Mutating a minibinder against a phage tail protein

Target, phage tail protein: MSEEITLGGVTLSADLDWTDEFTAWRVGQNVRTSLTGAQIIQEAALQSGRPITLESGQDAGGSYYGVLTLAQVRALQALEQVPGSAPMLLTMPAHNSGDRSFDVIWRRTDGAAIEARQIQRRWPQLDDDFYTVTLRLMTA

Starting minibinder: SDPFEVALENFFRQNPEARRRYEELERIYERLVGGGGEAAEELRRKFRVAFMTMPRRSRYEVFEEFERELYAIARAQ

In silico complex, binder last:
């Protein structure tokens, strides 16, 4: 049982929130209007492409969680900057049922695959500087 | 403001006994660094990173590991 998320060999905080875990994704729908004005609805079960969005957060006391170091952000960028890369293994801890694993690719259709914001602005940046992130993935 | 110091203060608010233990650890750390304690410096850096990047539920364990390792360095002096 790990206390960490791993993505493509990069260790990440398990406090990252899977914000769309319970967002419906399984059924694709296409709707068009016929020449007579009727709605034509076509639906199918999707076999892959489940979104997985992992986000840092901030609690009511102002403490950030799901935080990454600059070194971790750069390791993720190295994975993301490869066009057509093979799916990565995402492993997340699961309460009471062991770790969950997904084959994922970066999701770029509804935003950047990686968004990272330095929490305390400093120059020059150090490898141990802390960042909040949004990571956009989807199952392959 | 430093996100580590914010998180550490929240941790001490939830764990008052840890605040007293940490103050003693700071005194030990300063003594070790004053003697050229590279191991203590590296340990402190690892603590800061682990405390911030590990899950919040693990913070007490991260603190206890720092405490244990710092005392081990101090005893080796």
């Amino acid at each position: 049982m790990s206390e960490e998320i791993t993505l493509g060999g990069v260790t990440l905080s398990a406090d990252l929130d899977w914000t769309d875990e319970f967002t419906a994704w399984r059924v694709g729908q296409n709707v068009r209007t016929s020449l007579t004005g009727a709605q034509i609805i076509q639906e199918a079960a999707l076999q892959s492409g489940r979104p997985i969005t992992l986000e840092s957060g901030q609690d009511a006391g102002g403490s950030y969680y799901g935080v990454l170091t600059l070194a971790q952000v750069r390791a993720l960028q190295a994975l993301e900057q490869v066009p057509g890369s093979a799916p990565m293994l995402l492993t997340m801890p699961a309460h009471n049922s062991g770790d969950r694993s997904f084959d994922v690719i970066w999701r770029r259709t509804d935003g950047a695959a990686i968004e990272a914001r330095q929490i305390q602005r400093r120059w020059p940046q150090l490898d141990d500087d802390f960042y909040t992130v949004t990571l956009r993935l989807m199952t392959a | 403001s430093d996100p580590f110091e914010v998180a550490l203060e929240n941790f001490f608010r939830q764990n008052p006994e840890a605040r007293r233990r940490y103050e003693e650890l700071e005194r030990i750390y300063e003594r070790l660094v004053g003697g050229g304690g590279e191991a203590a410096e590296e340990l402190r850096r690892k603590f800061r990173v682990a405390f911030m990047t590990m899950p919040r539920r693990s913070r007490y364990e991260v603190f206890e590991e720092f405490e244990r390792e710092l005392y081990a360095i101090a005893r080796a002096q």

All structures and binding outcomes here are computed predictions, and none has been checked by experiment.

Mutant 1 carries P55A, R56I and E61A. The binder's loop residue Pro55 rests on target Ala14. In helix 4, Arg56 forms a salt bridge and a backbone hydrogen bond with target Asp15 and lies against Tyr65, while Glu61 sits near the target's like-charged Glu3. The mutant is expected to be a much weaker binder than the start. It has no reliable docked position, perhaps because isoleucine cannot replace the arginine's charge.

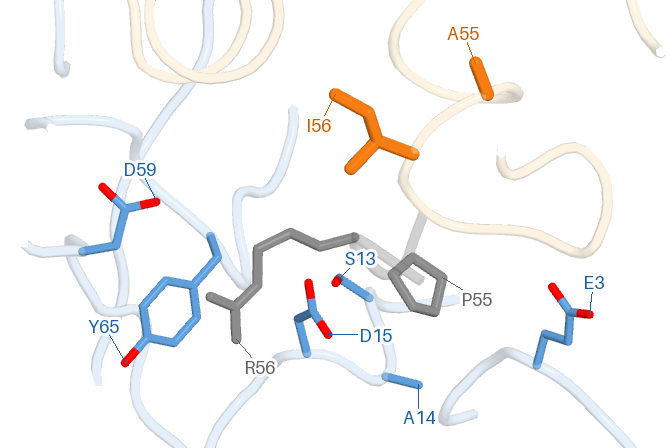
R56I and P55A, overlaid on the earlier pose near Ala14, Asp15 and Tyr65, with old side chains gray, new ones orange and target residues blue. These views use one predicted model apiece and draw its polar contacts as dashes; the discussion ignores those that don't recur across predictions.

Mutant 2 combines R48Y, in helix 3 where arginine leans on target Phe130, with R56E and E61M, at the positions facing target Asp15 and Glu3. A much weaker binder is expected. No convincing complex emerges, and an acid at 56 would plausibly repel Asp15.

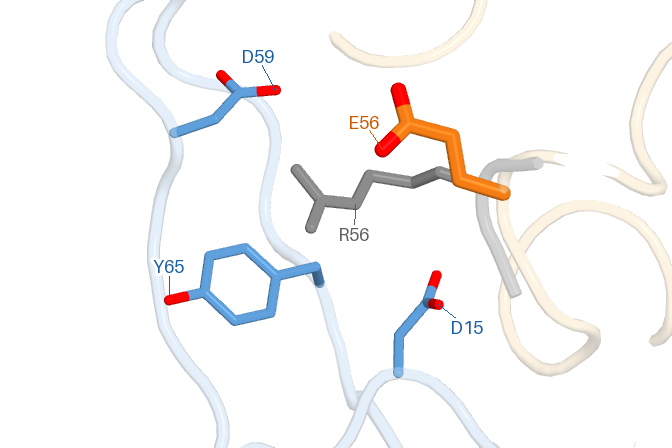
R56E with target Asp15, Asp59 and Tyr65.

Mutant 3 is E61K alone, reversing the charge beside target Glu3. It is expected to be a stronger binder and becomes the current lead. Lys61 forms a salt bridge with Glu3, so repulsion turning into attraction is the likely reason. Elsewhere, binder Met52 gains contact with target Val67, and binder Arg45 loses its salt bridge to target Asp128.

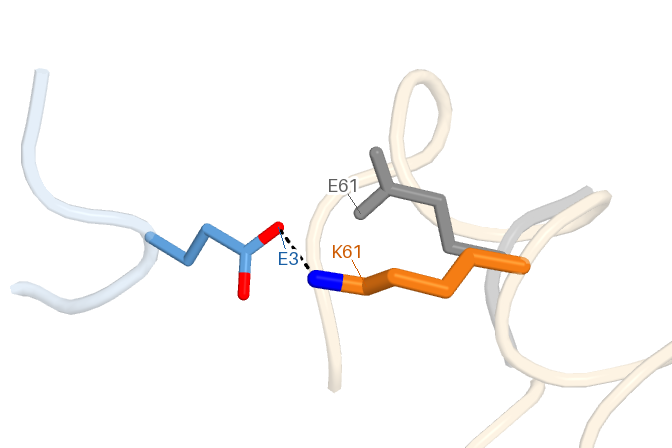
E61K with target Glu3.

Mutant 4 carries D2L, R56K and R57Y. Binder Asp2 grazes target Gln120, Arg56 holds target Asp15 and Tyr65, and Arg57 hydrogen-bonds to the backbone of target Ser2. This is expected to be a much weaker binder than the current lead. Its placement is uncertain, so keeping a positive charge at 56 does not appear sufficient in this combination.

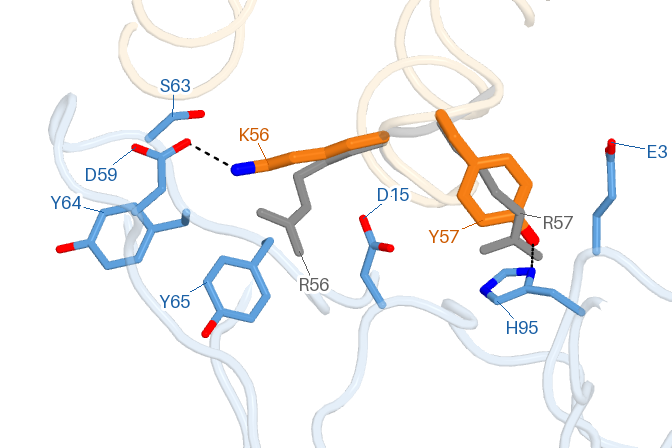
R56K and R57Y with target Glu3, Asp15, Asp59 and Tyr65.

Mutant 5 makes V49T, P55Q and R56K. Binder Val49 touches target Asp128, Pro55 sits against target Glu3 and Ala14, and Arg56 pairs with target Asp15. It is expected to be a weaker binder. Thr49 makes only glancing contacts, and Gln55 additionally reaches Asp15. Lys56 keeps the backbone hydrogen bond but bridges to target Asp59 instead of Asp15 and leaves Tyr65, while the Lys61 salt bridge disappears. Lysine may be a poor substitute for arginine's broad, flat tip.

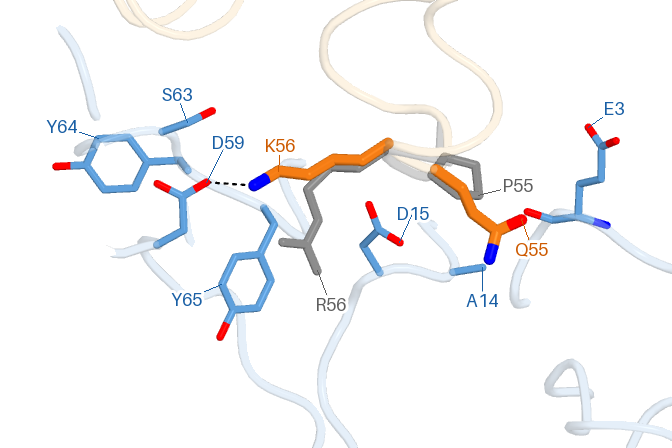
R56K and P55Q with target Ala14, Asp15, Asp59 and Tyr65.

Mutant 6 carries N10S, E17D and E26R. In binder helix 1, Asn10 touches target Gly61, while Glu17 and Glu26 in helix 2 have no lasting target contact. Expected binding is about unchanged, and the current lead stays. Ser10 only brushes target Asp59 and Ser63, and the other two remain off the interface, suggesting little is at stake in these swaps.

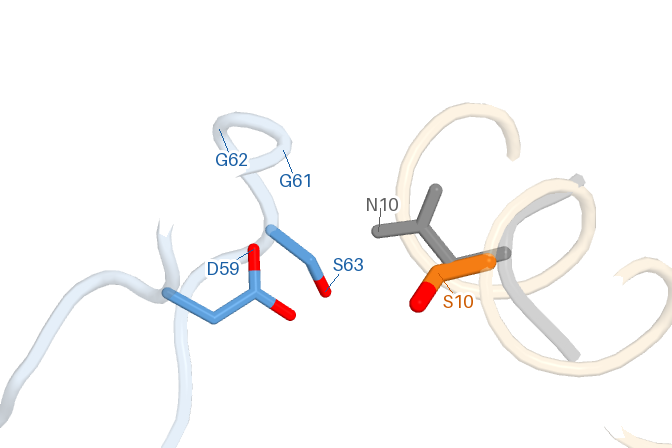
N10S with target Asp59, Gly61 and Ser63.

Mutant 7 introduces P3F, N10Y and M52F. Binder Pro3 nestles against target Ile119, Gln120 and Phe130, Asn10 meets target Gly61, and Met52 lies on target Val67 and Phe130. The result is expected to be a much weaker binder. The model cannot place it with confidence, possibly because the aromatic rings crowd sites that held smaller or more flexible side chains.

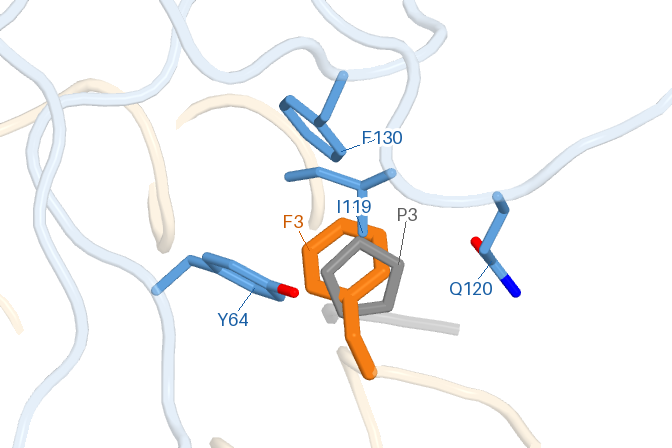
P3F with target Tyr64, Ile119, Gln120 and Phe130.

Mutant 8 has R13A, R48H and T53L. Binder Arg13 skims target Gly61, and Arg48 lies on target Phe130 near the like-charged Arg122. Thr53 also touches Phe130 and makes a backbone hydrogen bond to target Ser13. A much weaker binder is expected. Ala13 is out of contact and His48 scarcely reaches Phe130. Leu53 keeps the hydrogen bond but trades Phe130 for target Val67, Leu68 and Thr69. Loosening the hold on Phe130 from two sides may be the cost.

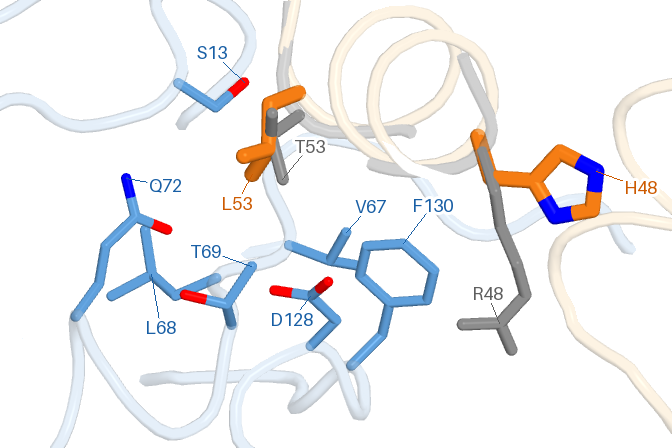
T53L and R48H with target Val67, Leu68, Thr69 and Phe130.

Mutant 9 carries P3E, A7G and S58L. Binder Pro3 covers target Ile119, Gln120 and Phe130, Ala7 grazes target Ser63, and Ser58 hydrogen-bonds to target Glu3. This mutant is expected to be a much weaker binder. Glu3 of the binder retains only Ile119, and Leu58 touches the target's Glu3 without the hydrogen bond. Gly7 still grazes Ser63 but may loosen helix 1, while a charged residue at 3 probably suits that largely nonpolar patch poorly.

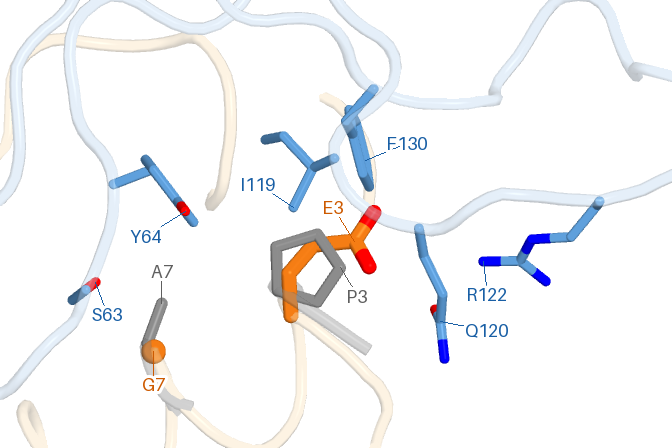
P3E and A7G with target Ser63, Ile119, Gln120 and Phe130.

Mutant 10 combines R13K, R48H and K61R, at binder residues that skim target Gly61, lie on Phe130 and pair with Glu3, respectively. It is expected to bind about as well as the current lead, which stays. Lys13 loses contact, His48 only brushes Phe130, and Arg61 preserves the salt bridge. Since His48 and a lost contact at 13 are tolerated here, T53L becomes the main suspect in mutant 8.

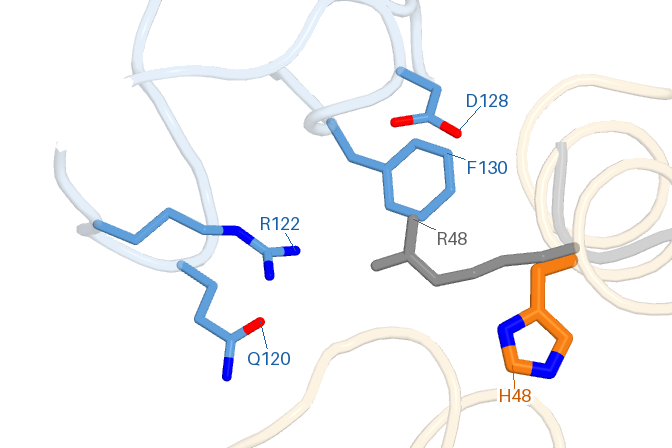
R48H with target Arg122, Asp128 and Phe130.

Mutant 11 makes R56K, R57L and K61R. The original side chains engage target Asp15 and Tyr65, the Ser2 backbone, and Glu3, respectively. It is expected to be a weaker binder. Arg61 keeps its salt bridge, but Leu57 makes no lasting contact, and Lys56 again turns to target Asp59 and gives up Tyr65. Mutant 10 tolerates K61R, so the loss probably comes from 56, 57 or both.

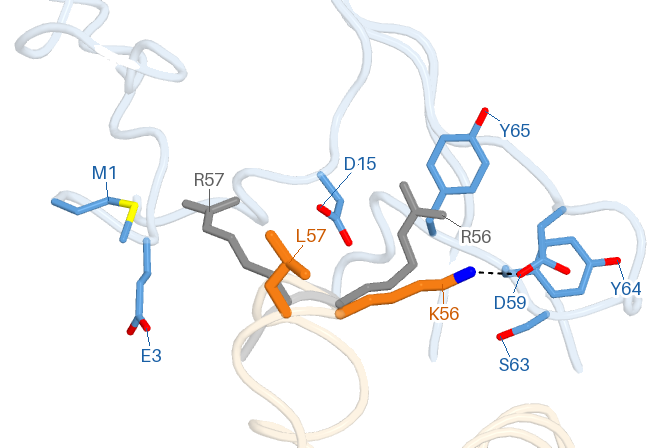
R56K and R57L with target Glu3, Asp15, Asp59 and Tyr65.

Mutant 12 carries N10D, P55A and F63L. Binder Asn10 touches target Gly61, Pro55 rests on target Glu3 and Ala14, and Phe63 in helix 4 is off the interface. A stronger binder is expected, and all three mutations pass into the current lead. Ala55 forms a backbone hydrogen bond with target Glu4, perhaps helped by removing proline's rigid ring. Asp10 meets target Ser63 but sits near the like-charged Asp59, and Leu63 stays out of contact. No mutation can be credited alone, though P55A now looks an unlikely cause of the loss in mutant 1.

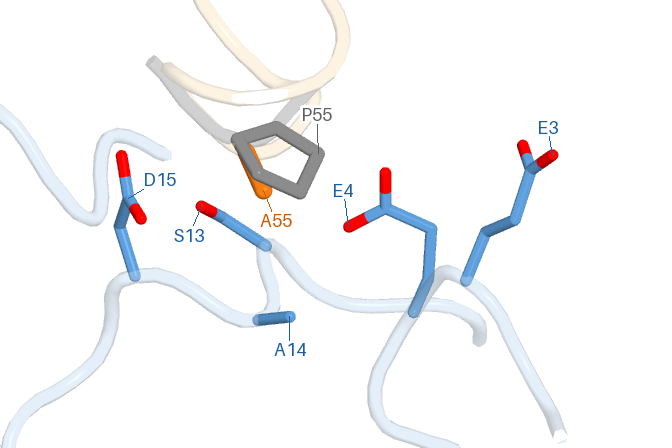
P55A with target Glu3, Glu4 and Ala14.

Mutant 13 has A7G, A55T and R59V. Binder Ala7 grazes target Ser63, Ala55 bonds to target Glu4 through the backbone, and Arg59 lightly touches target Ser63 and Tyr64. It is expected to be a much weaker binder. No dependable pose is found, so contacts cannot explain the result, although glycine and valine are both poorer helix formers than the residues they replace.

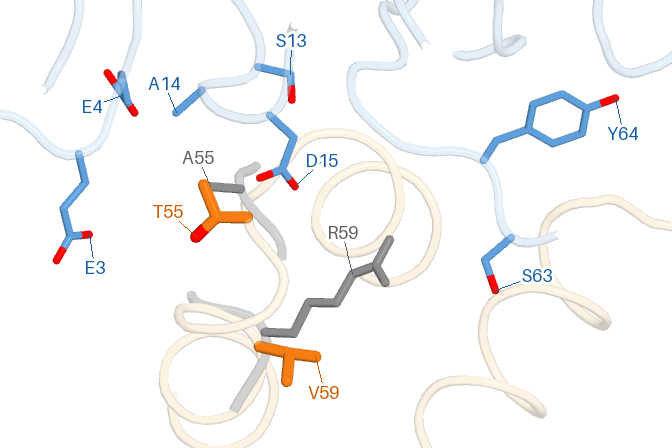
A55T and R59V with target Glu4, Ala14, Ser63 and Tyr64.

Mutant 14 introduces A7N, D10S and S58H. Binder Ala7 just reaches target Ser63, Asp10 lies on Ser63 near target Asp59, and Ser58 now only skims target Glu3 and Glu4. Expected to be a stronger binder, it becomes the current lead. Asn7 hydrogen-bonds to Ser63 and the backbone of target Tyr64, and Ser10 bonds to the backbone of target Gly61. His58 makes little contact, while binder Pro3 and Val6 settle onto Tyr64. The new hydrogen bonds and the removal of an acid near Asp59 probably work together, since Ser10 brings no gain in mutant 6.

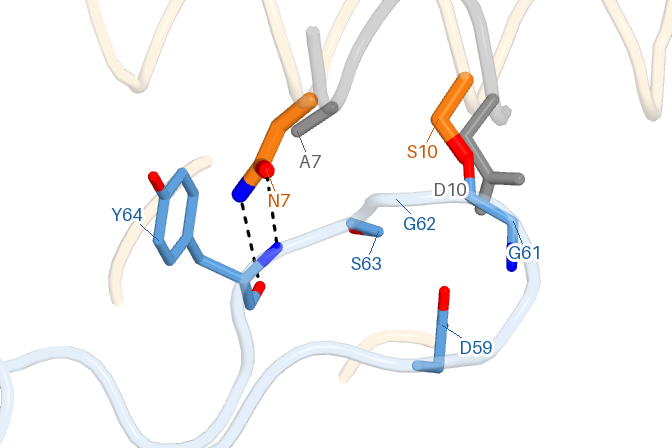
A7N and D10S with target Asp59, Gly61, Ser63 and Tyr64.

Mutant 15 carries V6A, A55I and R57K. Binder Val6 sits on target Tyr64, while Ala55 and Arg57 make light contacts around target Glu3, Glu4 and Ala14. It is expected to be a much weaker binder. Its docking is unresolved, but alanine would cover less of Tyr64, and a branched isoleucine may crowd the loop.

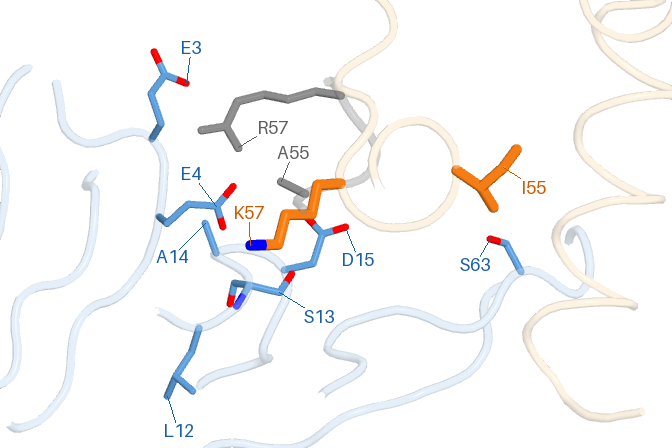
R57K and A55I, overlaid on the earlier pose, with target Glu3, Glu4, Ala14 and Asp15.

Mutant 16 combines M52Y, R56Y and R59T. Binder Met52 lies on target Val67 and Phe130. Arg56 now bridges both Asp15 and Asp59 of the target, and Arg59 hydrogen-bonds to target Ser63 and the Tyr64 backbone. A much weaker binder is expected. No trustworthy complex forms in the model, plausibly because tyrosine cannot make the salt bridges and threonine lacks arginine's reach.

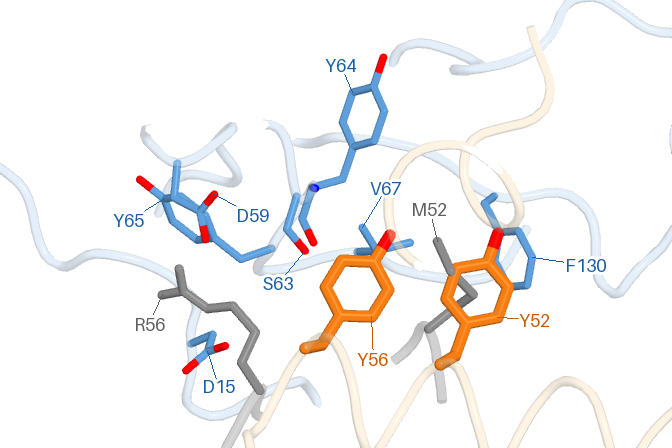
R56Y and M52Y, overlaid on the earlier pose, with target Asp15, Asp59, Val67 and Phe130.

Mutant 17 is V49I alone, in binder helix 3, where valine brushes target Thr69, Asp128 and Phe130. Expected binding is essentially the same, so the current lead is kept. Ile49 reaches Asp128 more fully, and binder Arg45 regains its salt bridge there. These contacts seem to add little.

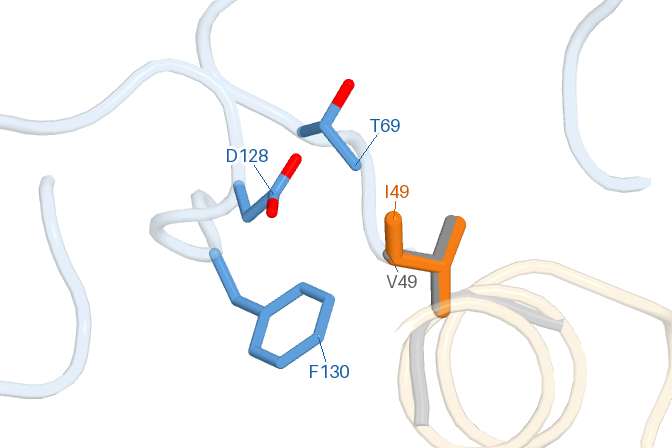
V49I with target Thr69, Asp128 and Phe130.

Mutant 18 makes M52I, R57E and R59Q. Binder Met52 covers target Val67 and Phe130, Arg57 skims target Glu3 and Ala14, and Arg59 bonds to target Ser63 and Tyr64. It is expected to be a much weaker binder. The model settles on no clear pose. Swapping two arginines for an acid and an amide may be unfavorable beside this acidic surface, though M52I could also contribute.

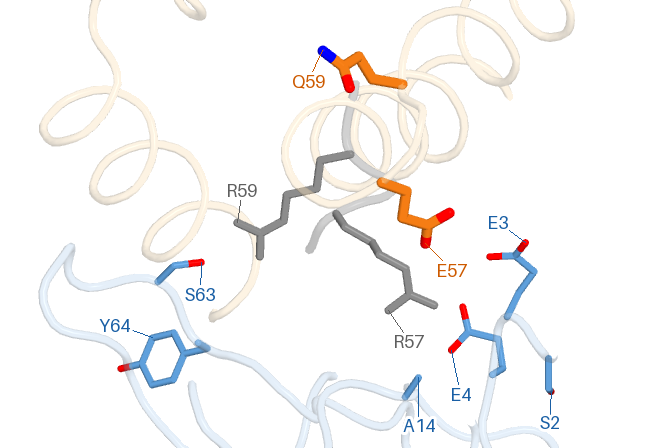
R59Q and R57E, overlaid on the earlier pose, with target Glu3, Glu4, Ser63 and Tyr64.

The best design overall is mutant 14, which differs from the start by A7N, N10S, P55A, S58H, E61K and F63L. It has a confidently modelled interface and is expected to be a much stronger binder than the starting design.

Final sequence: SDPFEVNLESFFRQNPEARRRYEELERIYERLVGGGGEAAEELRRKFRVAFMTMARRHRYKVLEEFERELYAIARAQ

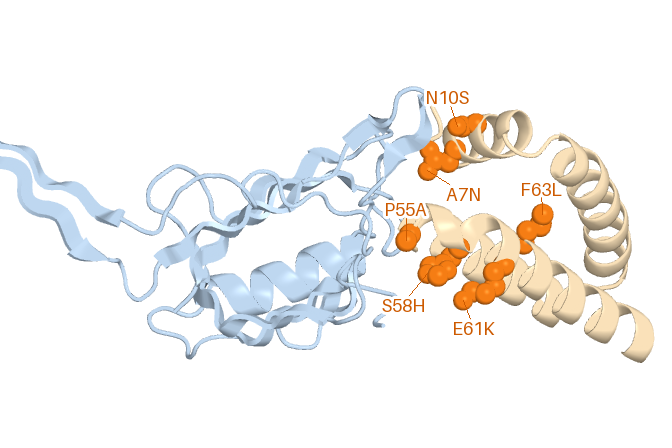
The final complex, with the target pale blue, the binder pale orange and side chains that differ from the start as orange spheres.

The predictions favor positive charge on binder helix 4, facing the target's acidic residues. Arg56 pairs with target Asp15 and Asp59 and lies on Tyr65, while Arg59 hydrogen-bonds to target Ser63 and Tyr64. Every mutant replacing either is expected to bind more weakly, even with lysine at 56, although each also carries other mutations. Lysine or arginine suits position 61 near target Glu3. E61K is the only gain isolated to one mutation, though its salt bridge is not among the final design's main contacts.

On helix 1, the predictions favor compact nonpolar Pro3 and Val6 against target Tyr64, with Pro3 also covering Ile119, Gln120 and Phe130. Small hydrogen-bonding side chains, Asn7 and Ser10, suit the target's Gly61 to Tyr64 stretch. On helix 3, flexible Met52 and small Thr53 cover target Val67, Leu68 and Phe130, and alanine suits loop position 55. Positions 13, 17, 26, 48 and 49 tolerate some substitution.

With the caution that most evidence comes from combined mutations, the predictions argue against acids at 3, 56, 57 or 61, aromatic rings at 3, 10 or 52, glycine at 7, leucine at 53, and branched side chains at 55.